# Minibinder design review: an Actinomycetes 2Fe-2S ferredoxin-type protein

The target is a 2Fe-2S ferredoxin-type domain-containing protein from Actinomycetes.

Target sequence: MRVEPLGVTIEVSPGETLIEAAWREGFDWPTVCYGQAQCAVCHVRVLDGVENLAPPESEEGDAIRTLLGARAGRLGEIRLACRLEVTGGAVVEKRGVRRS

Starting binder: SYYEELMYIAMGAIRYVLREFGRRDKREAIRKLLMLRRYYLEDPYTRDAVELVDEALEEVRSQ

Predicted complex (target, then binder):
Amino acid sequence: MRVEPLGVTIEVSPGETLIEAAWREGFDWPTVCYGQAQCAVCHVRVLDGVENLAPPESEEGDAIRTLLGARAGRLGEIRLACRLEVTGGAVVEKRGVRRS
Amino acid sequence: SYYEELMYIAMGAIRYVLREFGRRDKREAIRKLLMLRRYYLEDPYTRDAVELVDEALEEVRSQ
């Protein structure tokens, strides 16, 4: 998983979410609820490799629909890093990611 | 637009902080709002959310 604009690669293990992998590799990731899928501050925009991302489960989908309403049809473009699992190479955009 | 989506997400995050911390833990609410303020200020697409954070800060501090 590549994260722009910082330009880092984060290796997401099977069963691990993107935010968990970022924490494990020593990155500060913007969040308020710390992985509870409530605040959506952890959200990313998918730039490439959507076929290599596990599809959103109902909790993530519901959170995005609550926040975006009629715009939720863009669900595959916006994901929550605290629920995002990866099966192959992908690129996301997330500003504010920093090395700890 | 993506800008509009980011604004809706920002409003939701601010409401979450006020709901979960605003009355129970004013100090934590202020800390989280200041973190959101810095985060939104650093990105041109979310910079307008800073005004919403400042309104929320005033509300928490006035209680």

All structures and binding changes here are model predictions, not measurements.

## Trial 1: E4→W/Y39→F

The binder's E4, in helix 1, forms a salt bridge with target R71. Y39, in helix 2, rests on target P30 and V41 and hydrogen-bonds to K94. With both swaps, predicted binding holds about steady, and the starting design remains the incumbent.

W4 lies against R71, while F39 keeps P30 and V41, adds G96 and loses the K94 bond. Neither polar link seems essential, though the swaps could offset each other.

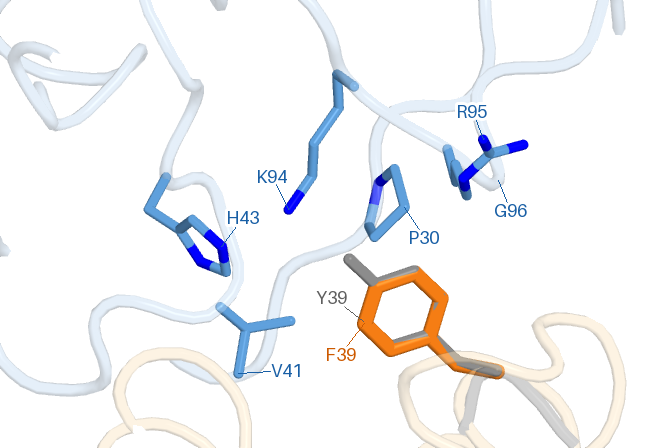
Y39→F, with the old side chain gray, the new one orange, and target residues including P30, V41 and K94 blue. Throughout, dashed lines are the polar contacts of just the one model drawn; some don't hold up in repeat predictions, and the text doesn't count them.

## Trial 2: I9→L

I9, in helix 1, touches target A40, H43 and L68. Modelled binding after the swap is improved, and this variant becomes the incumbent.

L9 keeps H43 and L68 and trades A40 for L67. Leucine branches farther from the backbone, which probably fits it better against these two leucines of a target helix.

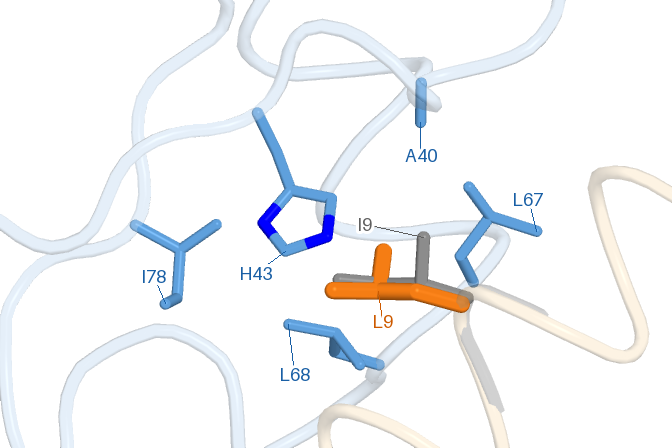
I9→L among target A40, H43, L67 and L68.

## Trial 3: L9→V

L9 spans target H43, L67 and L68. Valine is expected to weaken the complex greatly, so leucine stays.

V9 reaches only L68. It is still hydrophobic, but apparently too short to cover the patch.

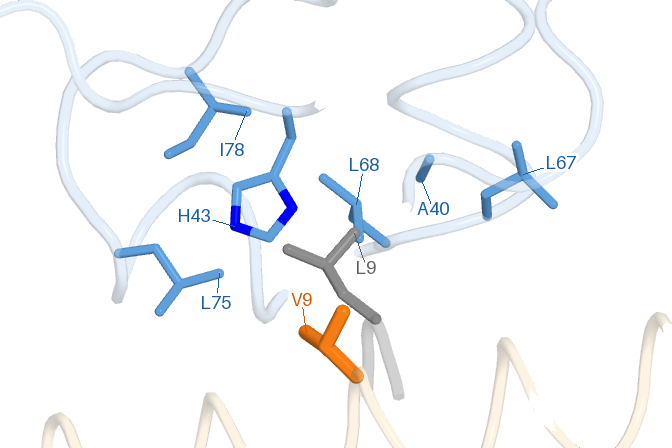
L9→V beside target H43, L67 and L68.

## Trial 4: Y2→I/K32→H

Y2, early in helix 1, lies against target R45. K32, in helix 2, touches target V32 and hydrogen-bonds to its backbone. In this variant, predicted binding is far weaker than in the incumbent.

I2 and H32 keep those neighbours, but the backbone bond disappears. That loss may matter, as may the missing tyrosine ring, and this trial cannot separate them.

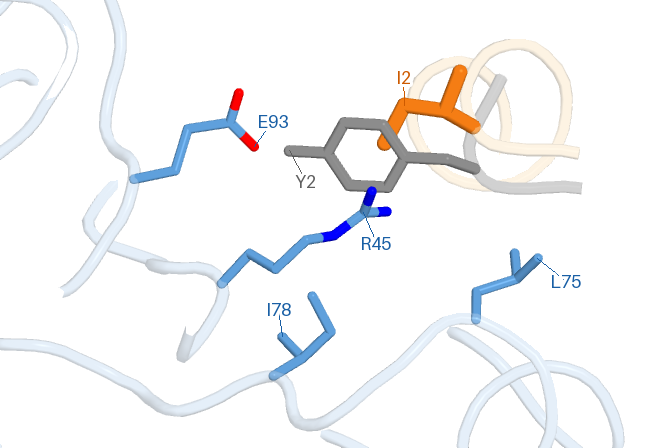
Y2→I near target R45 and I78.

## Trial 5: S1→P/L9→I

The binder's terminal S1 grazes target L75, and L9 meets H43, L67 and L68. If these swaps go ahead, the incumbent is predicted to remain the better binder.

P1 makes no lasting contact, and I9 returns from L67 to A40. Since this reverses trial 2, isoleucine is the likelier cause.

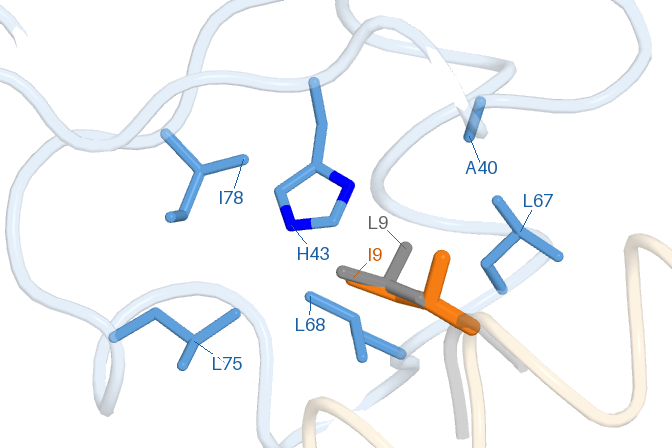
L9→I among target A40, H43, L67 and L68.

## Trial 6: E5→Q/T46→Q

E5, in helix 1, sits against target L68 and L75, while the binder's loop residue T46 has no stable partner. Binding rises, per the model, and both swaps carry forward.

Q5 keeps L68 and hydrogen-bonds to the target's R71 backbone, and Q46 brushes H43. Binder Y39 moves its hydrogen bond from target K94 to the T31 backbone. Glutamine can donate a hydrogen bond where glutamate cannot, a plausible benefit, although neither swap is tested alone.

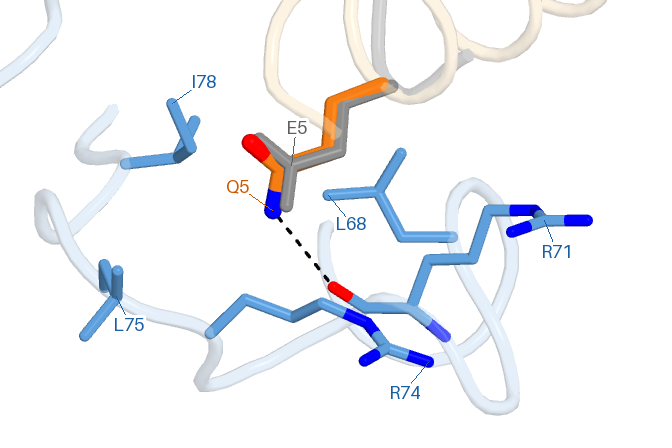
E5→Q beside target L68, R71 and L75.

## Trial 7: L9→Y/K32→L

L9 contacts target H43, L67 and L68, and K32 bonds to the target's V32 backbone. Computed binding after the swaps is sharply reduced.

Y9 loses L67, and L32 touches V32 without the bond. Binder Q5, L6 and Y8 also lose packing contacts, suggesting that tyrosine is too bulky for helix 1 to sit well. Either swap could contribute.

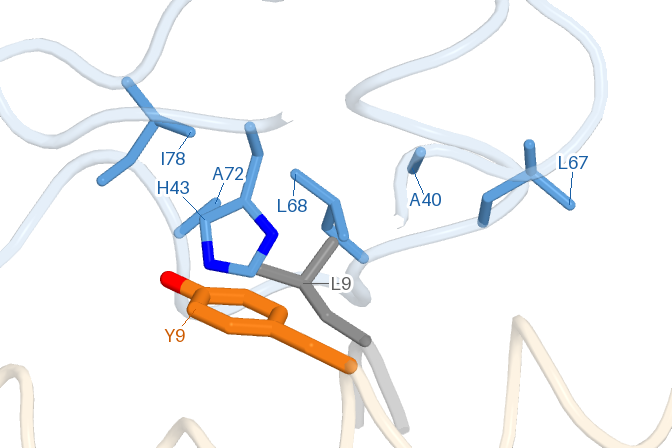
L9→Y among target H43, L67 and L68.

## Trial 8: Y2→E/L36→D

Y2 leans on target R45 and I78, and L36, in helix 2, covers target V32 and V41. The pair is expected to weaken the complex severely.

The model cannot place this binder reliably, so its contacts are unknown. Burying a carboxylate against two valines is probably costly, and losing the ring at position 2 may add to that.

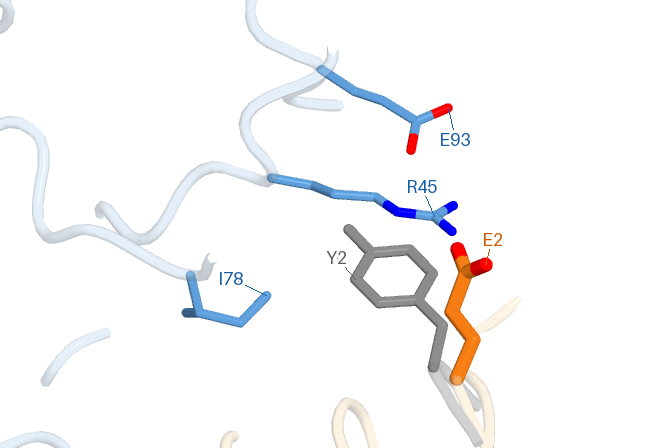
Y2→E overlaid on the earlier pose, near target R45, I78 and E93.

## Trial 9: L6→P/L36→Q

L6, in helix 1, touches target H43, and L36 meets target V32 and V41. In this variant, modelled binding is much weaker than in the incumbent.

Again no trustworthy pose emerges. Proline may distort helix 1, while glutamine brings a polar group to a hydrophobic patch. Both trials at position 36 are consistent with a need for a nonpolar residue, but neither isolates it.

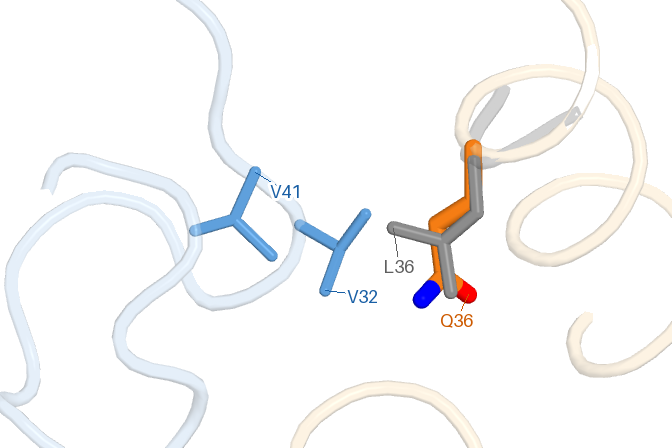
L36→Q overlaid on the earlier pose, beside target V32 and V41.

## Trial 10: V17→I/Q46→D

V17, in helix 1, skims target V32, and Q46 only brushes target H43. With these swaps, the incumbent is expected to stay ahead.

I17 gains a firmer contact with V32, but binder M35 and L36 lose theirs, and D46 has no steady partner. The larger side chain may crowd helix 2 away from V32, though the new charge could also matter.

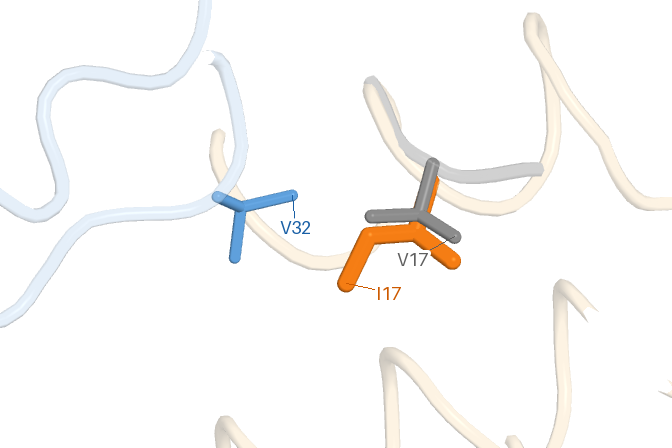
V17→I next to target V32.

## Trial 11: L6→I/P44→L

L6 rests on target H43, and the binder's loop residue P44 just reaches target R95. Predicted binding holds roughly level, so the incumbent stays.

I6 eases away from H43 while L44 settles on R95. Elsewhere, binder R19 gains a hydrogen bond to target Q38, and binder E42 loses its salt bridge to R98. The gains and losses may cancel.

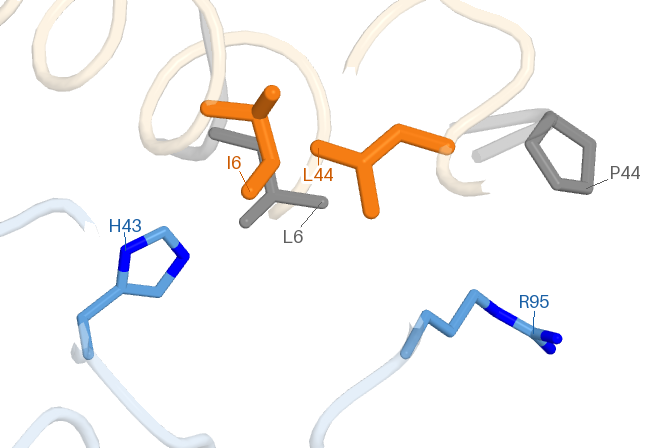
L6→I/P44→L with target H43 and R95.

## Trial 12: S1→G/Y40→F

Neither S1 nor Y40, in helix 2, makes sustained contact with the target. Predicted binding after the swaps is improved, giving a new incumbent.

G1 and F40 make none either. Binder Y39 gains packing with target T31 and P44 with R95, while binder Q5 leaves L68 and D43 loses its salt bridge to R95. The contacts do not clearly explain the gain, which may be indirect.

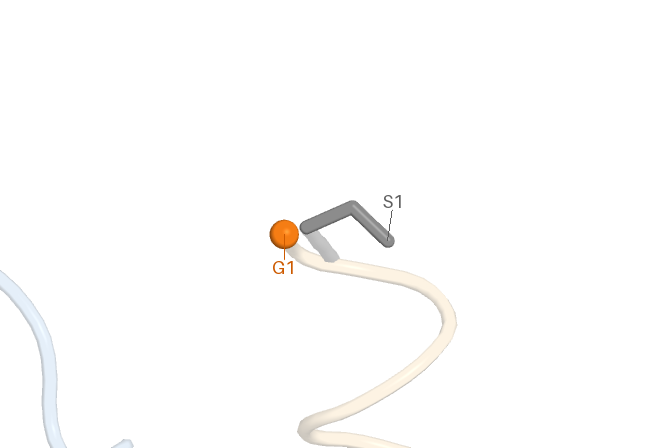
S1→G, with no target residue close enough to draw.

## Trial 13: Y2→Q/Y39→V

Y2 contacts target R45 and I78. Y39 lies across target P30, T31 and V41 and bonds to the T31 backbone. The swaps are expected to weaken the complex greatly.

Q2 hydrogen-bonds to R45 but loses I78, and V39 retains only P30. Binder K32, M35 and L36 also lose interactions with target V32. Given the tolerance of phenylalanine in trial 1, position 39 may need its ring more than its hydroxyl, although Q2 could share the blame.

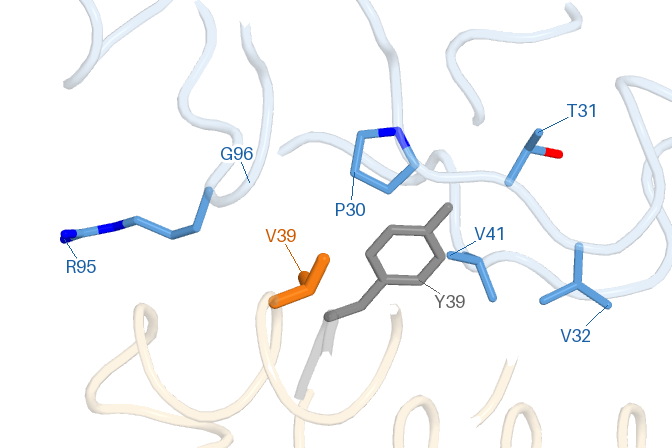
Y39→V among target P30, T31, V32 and V41.

## Trial 14: Y2→M/E4→K

Y2 sits on target R45 and I78, and E4 pairs with target R71. In this variant, computed binding is weaker than in the incumbent.

M2 keeps only R45, and K4 puts a positive charge beside R71. Repulsion and reduced packing are both plausible causes.

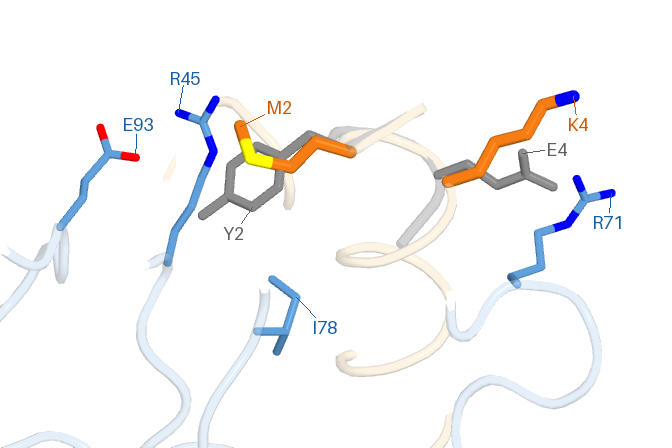
Y2→M/E4→K near target R45, R71 and I78.

## Trial 15: K32→Q

K32 lies along target V32 and bonds to its backbone. If this swap goes ahead, the incumbent is predicted to be the better binder.

Q32 still touches V32 but lacks the bond, as histidine and leucine do. Binder M35 also loses V32, and Y39 its bond to target T31. This single swap shows that the model prefers lysine, probably because its long side chain carries a donor to the backbone.

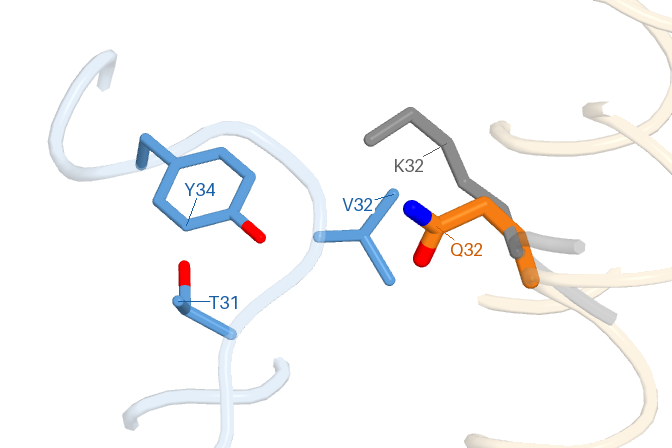
K32→Q beside target T31, V32 and Y34.

## Trial 16: A13→M/Y16→T

In helix 1, A13 lightly touches target C39 and V41, while Y16 covers target V32, C33, Q38 and C39. Binding drops steeply, per the model.

The binder shifts, with M13 against V41 and H43 and T16 against C39 and T66. Binder Q5 loses its bond to target R71. Added bulk in a tight space and the loss of a broad aromatic contact could each unseat the helix.

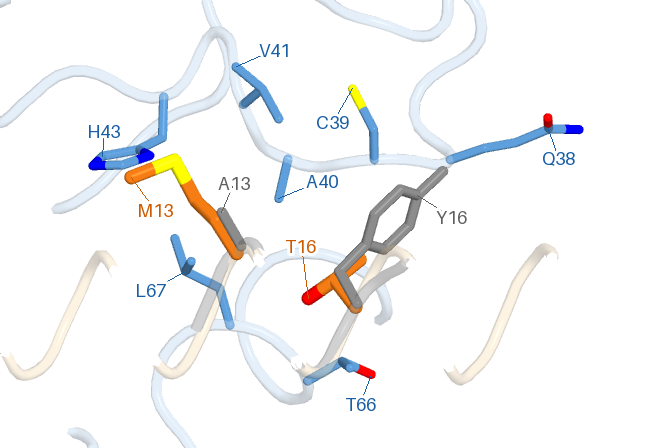
A13→M/Y16→T near target C39, V41, H43 and T66, with the old binder overlaid on the new pose.

## Trial 17: Q5→P/L6→N

Q5 bonds to the target's R71 backbone and touches I78, and L6 meets target H43. Modelled binding after the swaps is reduced.

P5 contacts target R71, R74 and L75 but cannot donate a hydrogen bond, and N6 only skims H43 and L75. A new salt bridge from binder E4 to target R74 apparently fails to compensate.

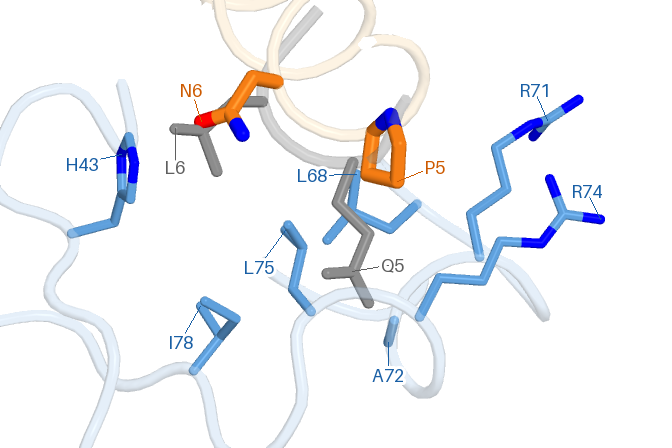
Q5→P/L6→N among target H43, R71, R74 and L75.

## Trial 18: E4→S

E4 forms a salt bridge with target R71. Serine is expected to leave the complex about as stable, so the incumbent is kept.

S4 hydrogen-bonds to R71, and binder Q5 gains contacts with target L68 and R71. As with tryptophan in trial 1, an uncharged contact seems able to replace the salt bridge.

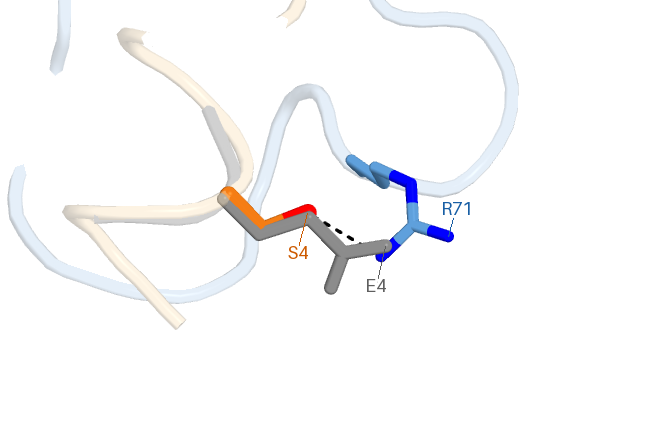
E4→S next to target R71.

## The resulting design

The best design comes from trial 12 and carries S1→G/E5→Q/I9→L/Y40→F/T46→Q. It is predicted to bind far better than the start, with a confidently modelled interface.

Final binder: GYYEQLMYLAMGAIRYVLREFGRRDKREAIRKLLMLRRYFLEDPYQRDAVELVDEALEEVRSQ

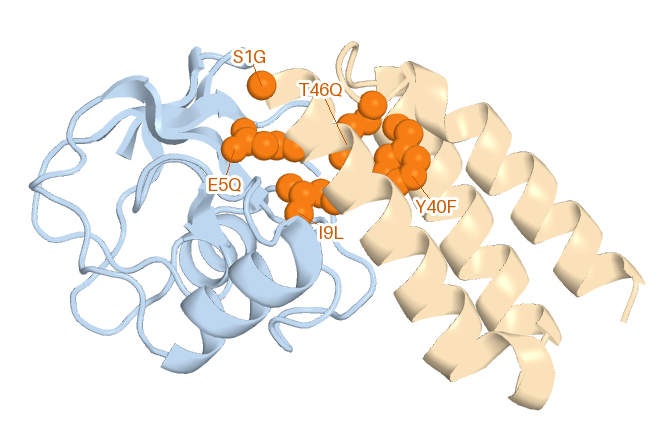
The final complex, with the target pale blue, the binder pale orange and the changed side chains as orange spheres.

## What this target wants

On binder helix 1, the predictions favor leucine at 9 against target H43, L67 and L68, ahead of isoleucine and well ahead of valine. Paired swaps suggest, less firmly, tyrosine at 2 for target R45 and I78, glutamine at 5 for the R71 backbone, a hydrophobic residue at 6 for H43, and a small residue at 13 beside an aromatic one at 16.

On helix 2, they favor lysine at 32 for the target's V32 backbone. Again on paired evidence, they favor leucine at 36 over target V32 and V41, and an aromatic ring at 39 over P30 and V41. Binder G1, F40 and Q46 belong to improved designs, but their individual roles are unresolved.

Position 4 appears tolerant, though a positive charge beside target R71 is best avoided. The predictions also disfavor designs with proline in helix 1, a polar residue at 36, or extra bulk at 9, 13 or 17.